# Designing a minibinder for Repressor protein CI

Target, Repressor protein CI: MTMGEYIKQLRTEREWSQDELGKKVGVNRAAVQKWEKGSVENIKRTTIKKLSDVFGVSPCDLMKWDEEPEQTDPINLIKEKYGSDTYELIALFSKLNEKGKSKILEELSDMVQLQKYTEPVKRDAQKMA

Starting binder: SLKEIKSLLQEVLDNAPEAKDDEEIKKFIKKLFKQIKKEMRKELEYLFENDGTDEEFEILYDYRFLFYPYSKDYNGASFIALKFFVENN

Modelled complex:
């Protein structure tokens, strides 16, 4: 059972509409609908606390914390946190054998020693107000 | 604590390359997996009981999200993603 499915179960056991649950935790009905369909990855700690209080269940139980996450894309998380360039670098690097990995690491190590590849980008003086 | 979880994750990452050919290292890593799960649950409870920050919660959530794919099948993409996140947080 996923977190979203559990939220739906807890809500329906209390005969609450999605709108009624939303009002109790300070979000709109659309947010509740997204959670129940499985889009829970961006729920804030404070919202989880409110849900925990309203339903009378622990945050750990509510989140299904002790169960394996339903869907995982670890490289996509890196893209979201660190950008598309980092994602592509990691994805390509992971496809290389040991020889290819060693070659790329050597080239990157040489590049980071060069100021032209590590210096901050200079702003265009014509864009300064 | 997040520091203890990071230290345990780093220990897994440091030993993982040798685990392929060493059953004692595999056993050690499996014990670390159990300890990591335990520490992550303790940290979750601590953060909610003590009004932890959203930043702390997000880091813990991401540790768990990256940890589970690697702990299941040791694949290279999961290893690289986990290693990158641990070393940057």
């Amino acid at each position: 059972m996923t977190m979203g499915e559990y939220i739906k179960q807890l809500r329906t056991e209390r005969e609450w509409s999605q709108d009624e649950l939303g009002k109790k935790v300070g979000v709109n009905r659309a947010a509740v609908q997204k959670w129940e369909k499985g889009s829970v990855e961006n729920i804030k700690r404070t919202t989880i606390k409110k849900l925990s209080d309203v339903f009378g269940v622990s945050p750990c139980d509510l989140m299904k914390w002790d169960e394996e996450p339903e869907q995982t894309d670890p490289i996509n998380l890196i893209k979201e946190k660190y950008g598309s360039d980092t994602y592509e670098l990691i994805a390509l690097f992971s496809k290389l054998n040991e020889k290819g990995k060693s070659k790329i690491l050597e080239e990157l190590s040489d590049m980071v020693q060069l100021q032209k590849y590590t210096e901050p980008v200079k702003r265009d003086a014509q864009k300064m107000a | 604590s997040l520091k203890e979880i990071k230290s345990l994750l780093q220990e897994v990452l440091d030993n993982a390359p040798e685990a392929k050919d060493d059953e004692e290292i595999k056993k050690f890593i499996k014990k670390l997996f159990k300890q990591i799960k335990k520490e992550m649950r303790k940290e979750l409870e601590y953060l909610f009981e003590n009004d932890g920050t959203d930043e702390e919660f997000e880091i813990l959530y991401d540790y768990r999200f990256l940890f589970y794919p690697y702990s299941k099948d040791y694949n290279g993409a999961s290893f690289i993603a986990l290693k990158f996140f641990v070393e940057n947080n």

All structures and binding outcomes here are computed, not measured.

## Trial 1: A77V, F84V, N88V

Problem: On binder helix 4, Ala77 touches target Ile75, Phe84 lies among target Ile78, Tyr82, Thr86 and Ile90, and Asn88 meets that same tyrosine. How do three valines affect affinity?

Solution: Predicted affinity falls sharply, so the start remains the running best. No reliable pose emerges, but valine may be too small to replace Phe84.

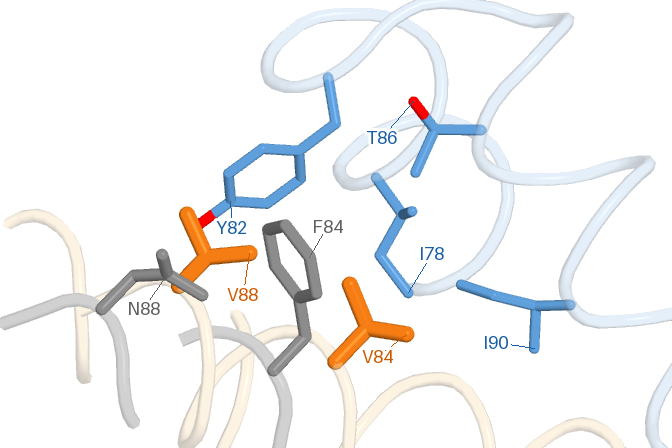
F84V and N88V near target Tyr82 and Ile90, with old side chains gray, new ones orange and target residues blue. The close-ups each come from a single predicted structure, whose polar contacts are dashed; only those that persist from model to model count as bonds in the text.

## Trial 2: L44I, R64N, A77E

Problem: Binder Leu44 (helix 2) touches target Cys60, Met63 and Trp65, Arg64 (helix 3) hydrogen-bonds to target backbone, and Ala77 meets target Ile75. Is binding better after these edits?

Solution: No, it is predicted to be worse. The pose changes and binder Asn64 makes no lasting contact, probably lacking arginine's reach.

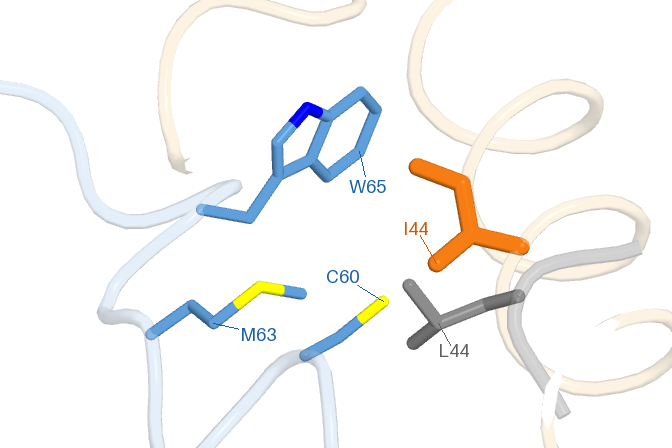
L44I beside target Cys60, Met63 and Trp65.

## Trial 3: L44I, F57W, F65L, I80W

Problem: Besides Leu44, the edits replace helix 3's Phe57 (against target Arg45, Ile48 and Met63) and Phe65 (against target Leu77), and helix 4's Ile80 (against target Ile90). Might this variant bind more poorly?

Solution: No, similar binding is expected, and the edits are dropped. Binder Trp57 keeps only target Arg45, but a new salt bridge from binder Arg41 to target Asp61 may compensate.

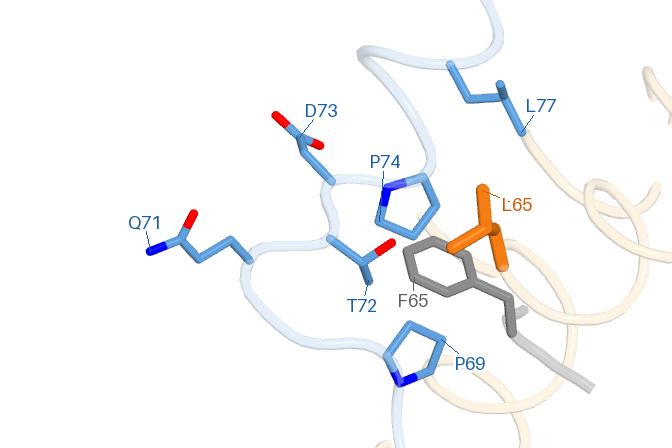
F65L near target Pro69, Asp73 and Leu77.

## Trial 4: F57L, Y68R, A77S, A81E

Problem: Binder Phe57 and Ala77 change alongside Tyr68 (helix 3), which touches target Glu68 and Pro69, and Ala81 (helix 4), which touches target Pro74. What happens to affinity?

Solution: Predicted affinity decreases. Without a dependable pose, contacts cannot explain why.

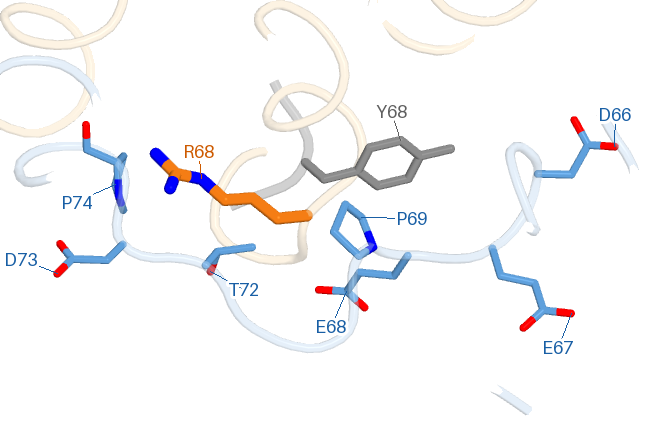
Y68R, overlaid on the earlier pose, near target Glu68 and Pro69.

## Trial 5: G52H, I80E, A81S, F85M

Problem: The backbone of binder loop residue Gly52 hydrogen-bonds to target Arg45. On helix 4, Ile80 meets target Ile90, Ala81 meets target Pro74, and Phe85 grazes target Ile78 and Tyr82. Does binding improve?

Solution: No, modelled binding worsens. Binder Glu80 pairs with target Lys101 and Met85 packs more closely, but losing the Gly52 bond and Phe65's packing may outweigh this.

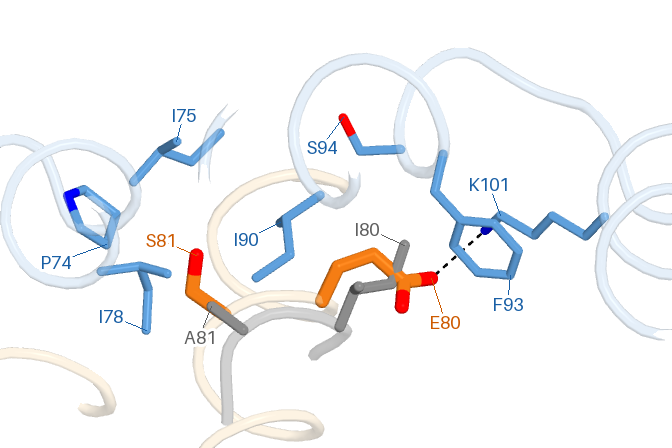
I80E and A81S near target Pro74, Phe93 and Lys101.

## Trial 6: F48Y, F57W, I80A

Problem: Binder Phe48 (helix 2) and Phe57 both cover target Arg45 and Ile48, while Ile80 meets target Ile90 and Ser94. Should we expect poorer binding?

Solution: Yes, poorer binding is expected. Binder Tyr48 retains its predecessor's contacts, so reduced packing by Trp57 and the small Ala80 seems a likelier cause.

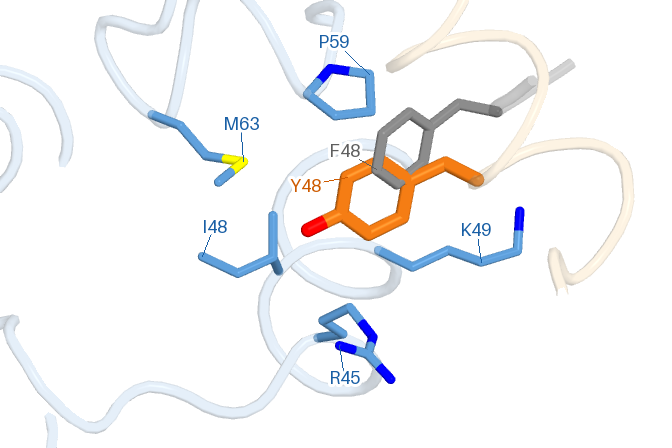
F48Y beside target Arg45, Ile48 and Pro59.

## Trial 7: E45D, F65I, A77E

Problem: Binder Glu45 (helix 2) has no stable partner, Phe65 touches target Gln71, Asp73 and Leu77, and Ala77 touches target Ile75. How does affinity respond?

Solution: Predicted affinity increases, and all three edits enter the running best. The shorter binder Asp45 hydrogen-bonds to target Cys60's backbone, Ile65 keeps target Leu77, and Glu77 keeps target Ile75. The new bond plausibly helps, though no edit is tested alone.

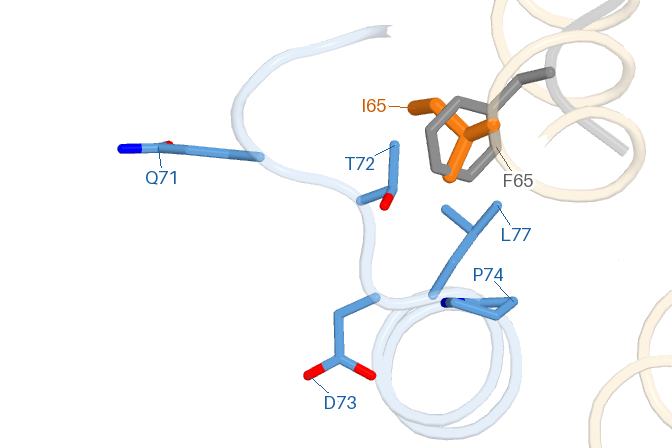
F65I near target Gln71, Asp73 and Leu77.

## Trial 8: R41L, L60F, P69D, N88Y

Problem: Binder Arg41 (helix 2) forms salt bridges with target Asp61 and Asp66. Helix 3's Leu60 and Pro69 touch target Trp65 and Pro74 respectively, and Asn88 grazes target Tyr82. Is binding better afterward?

Solution: No, it is predicted to be far worse. All four replacements contact the target, but uncharged Leu41 cannot form salt bridges, a likely cost beside this acidic stretch.

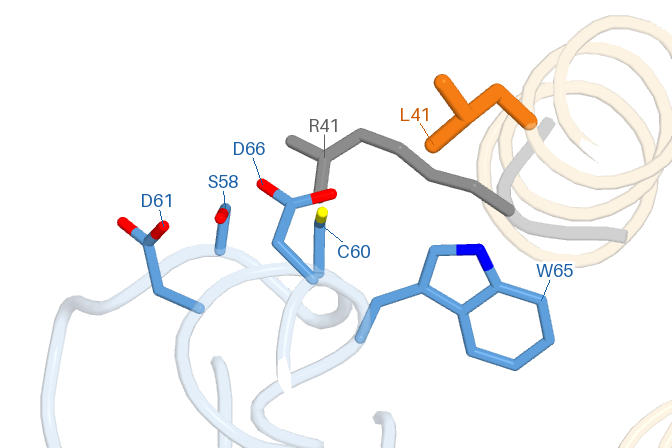
R41L near target Asp61, Trp65 and Asp66.

## Trial 9: R41K, R64I, I65H

Problem: Binder Arg41 pairs with target Asp61 and Asp66, Arg64 bonds to the backbone of target Trp65 and Glu67, and Ile65 touches target Leu77. Might binding weaken?

Solution: Yes, weaker binding is expected. In the binder, Lys41 keeps only the bridge to target Asp61, Ile64 loses the backbone bonds, and His65 makes marginal contact. Arginine's branched hydrogen-bonding tip may matter here.

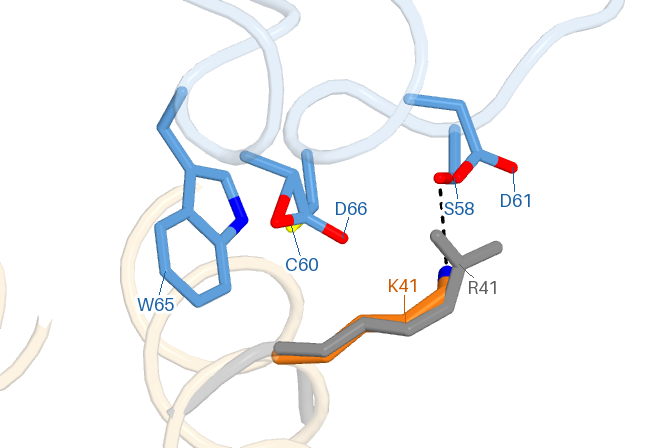
R41K near target Cys60, Asp61 and Asp66.

## Trial 10: D62I, L66M, I80E, A81F

Problem: On binder helix 3, Asp62 pairs with target Lys81 and Leu66 touches target Pro74 and Leu77. Binder Ile80 and Ala81 meet target Ile90 and Pro74 respectively. What is the effect on affinity?

Solution: No discernible change is predicted, so the running best stands. Binder Glu80 pairs with target Lys101, and Phe81 reaches target Ile78, Tyr87 and Ile90, perhaps offsetting Asp62's lost salt bridge.

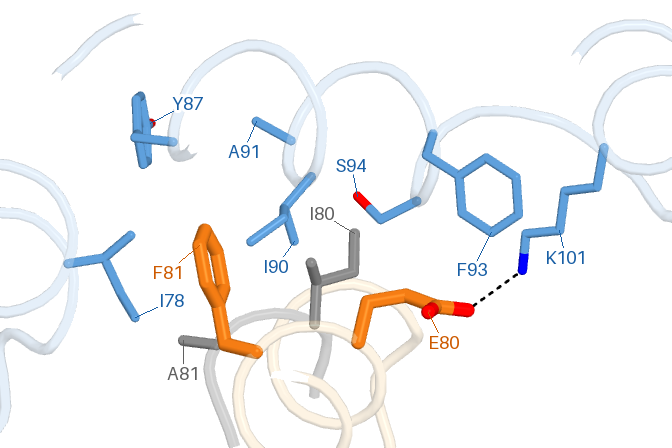
I80E and A81F near target Ile78, Tyr87 and Lys101.

## Trial 11: L44F, F48M, D62F, P69L

Problem: Binder Leu44 touches target Trp65, Phe48 spans target Ile48, Lys49 and Met63, Asp62 pairs with target Lys81, and Pro69 meets target Pro74. Do these edits improve binding?

Solution: No, computed binding is worse. Binder Phe44 and Leu69 broaden their contacts, but Met48 covers less and Phe62 forfeits the salt bridge. The added packing apparently cannot compensate.

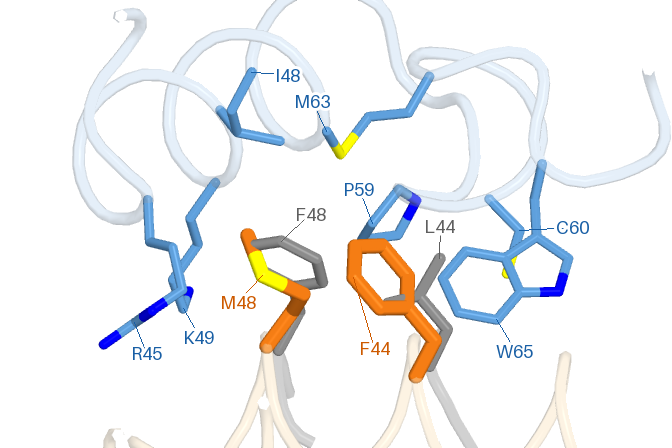
F48M and L44F near target Ile48, Met63 and Trp65.

## Trial 12: F48Y, G76N, I80E, A81I

Problem: Binder Phe48 covers the patch around target Ile48. On helix 4, Gly76 lacks a steady partner, Ile80 meets target Ile90, and Ala81 meets target Pro74. Might this variant bind more poorly?

Solution: No, far better binding is predicted, and it becomes the running best. Binder Asn76 touches target Ser94, Glu80 pairs with target Lys101, Ile81 meets target Ile78, and Glu77 now hydrogen-bonds to target Tyr87. Binder Tyr48 and Glu80 each appear in earlier, discarded variants, so the combination probably matters.

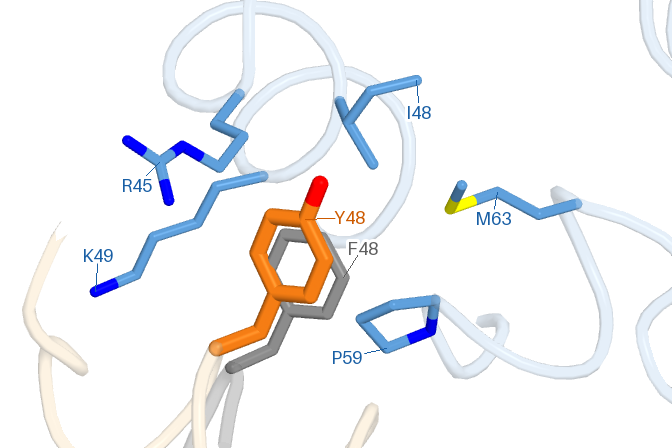
F48Y among target Arg45, Ile48, Lys49 and Pro59.

## Trial 13: F57V, R64S, Y68K

Problem: Along binder helix 3, Phe57 touches target Arg45, Arg64 bonds to target Glu67's backbone, and Tyr68 lies against target Glu68 and Pro69. How does affinity change?

Solution: Predicted affinity drops. Binder Ser64 retains only target Trp65 and Lys68 shifts to target Glu70, suggesting a looser hold on this loop.

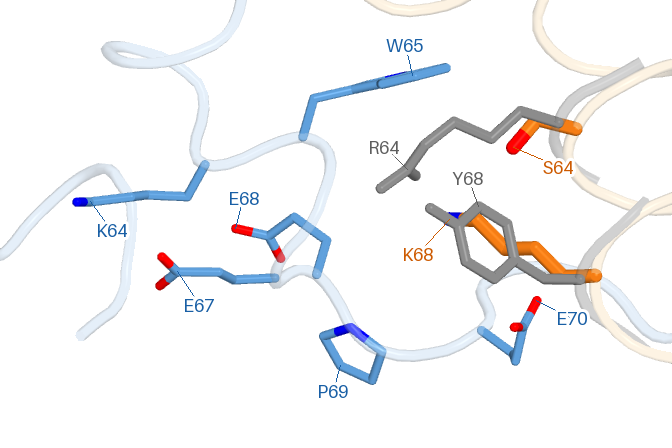
R64S and Y68K near target Trp65, Glu67 and Glu70.

## Trial 14: M40L, D51N, R64Y

Problem: Binder Met40 (helix 2) grazes target Trp65, loop residue Asp51 pairs with target Lys49, and Arg64 bonds to target backbone. Is binding better, or not?

Solution: It is predicted to be worse. Binder Leu40 and Tyr64 rest against target Trp65, but the salt bridge and backbone bond disappear, probably costing more than packing repays.

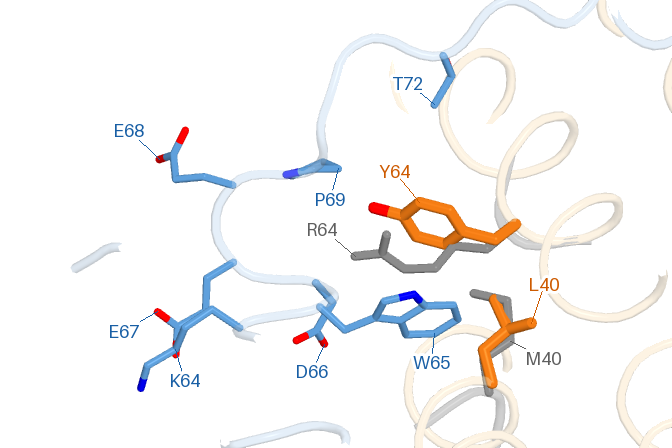
R64Y and M40L near target Trp65, Glu67 and Pro69.

## Trial 15: F57Q, Y61M, E80V, N88V

Problem: Binder Phe57 and Tyr61 (helix 3) touch target Arg45 and Trp65 respectively, Glu80 pairs with target Lys101, and Asn88 skims target Tyr82. Could binding suffer?

Solution: Yes, much poorer binding is expected. No trustworthy pose results, so blaming the lost rings or charge is conjecture.

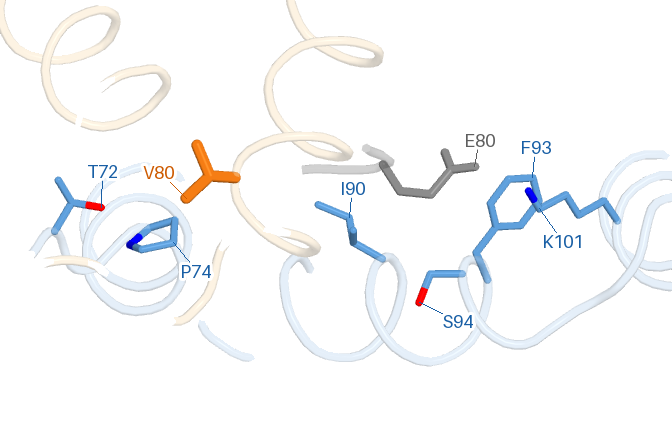
E80V, overlaid on the earlier pose, near target Phe93 and Lys101.

## Trial 16: D54N, Y61W, D62T, E77Q

Problem: Binder Asp54 and Asp62 (helix 3) pair with target Arg45 and Lys81 respectively, Tyr61 touches target Trp65, and Glu77 bonds to target Tyr87. What do these edits do to affinity?

Solution: Predicted affinity falls steeply. Binder Asn54 and Gln77 hydrogen-bond to the same partners, but both aspartate salt bridges vanish, suggesting that charge matters beyond polarity.

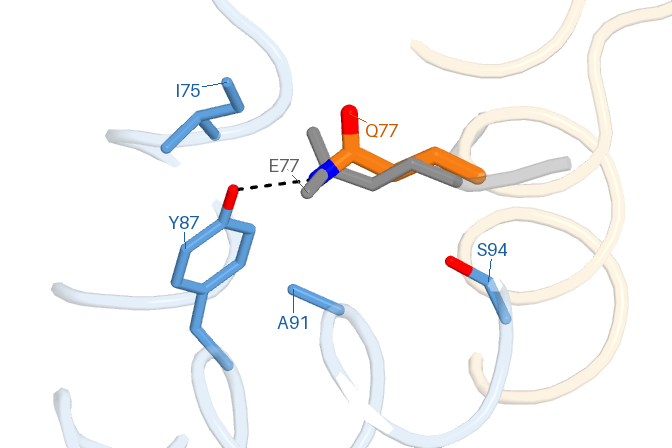
E77Q near target Ile75 and Tyr87.

## Trial 17: Y48Q, D54W, F57Y, I65L

Problem: Binder Tyr48, Asp54 and Phe57 surround target Arg45, while Ile65 touches target Thr72 and Leu77. Does binding get better?

Solution: No, modelled binding is far worse. Binder Trp54 takes over Tyr48's patch without a salt bridge, and Leu65 moves to target Pro69 and Asp73, suggesting a less favorable seating.

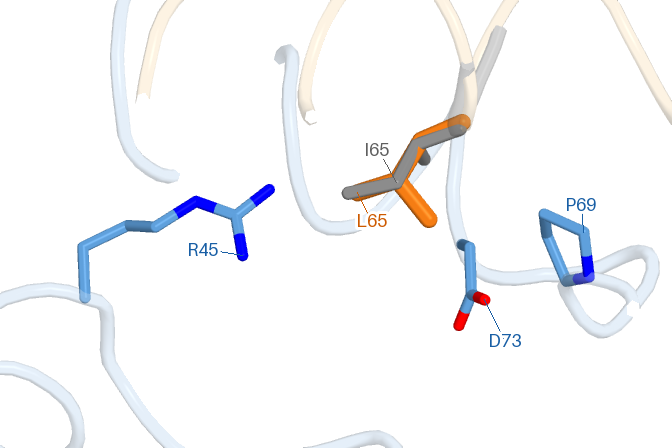
I65L near target Pro69 and Asp73, with the old binder overlaid on the new pose.

## What the target wants

The overall best carries E45D, F48Y, F65I, G76N, A77E, I80E and A81I, and is predicted to bind far better than the start.

Final binder: SLKEIKSLLQEVLDNAPEAKDDEEIKKFIKKLFKQIKKEMRKELDYLYENDGTDEEFEILYDYRILFYPYSKDYNNESFEILKFFVENN

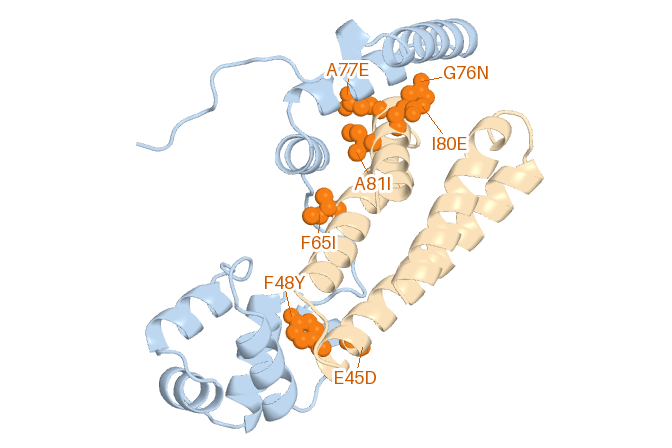
The final complex, with target pale blue, binder pale orange and changed side chains as orange spheres.

Because edits come in groups, individual preferences are inferences. The predictions favor acidic binder residues at 51, 54, 62 and 80, facing target Lys49, Arg45, Lys81 and Lys101 respectively. They also favor binder Arg41 and Arg64 along the target's acidic loop, and Asp45 against the target backbone.

For packing, they favor aromatic binder residues at 48 and 57 near target Arg45, Leu44 and Tyr61 around target Trp65, Ile65 on target Leu77, and Ile81 and Phe84 against target Ile78 and Ile90 respectively.

They disfavor replacing binder Arg64, neutralizing several paired charges together, or shrinking the large side chains of helix 4. Trading a salt bridge for hydrophobic bulk at best breaks even in these predictions.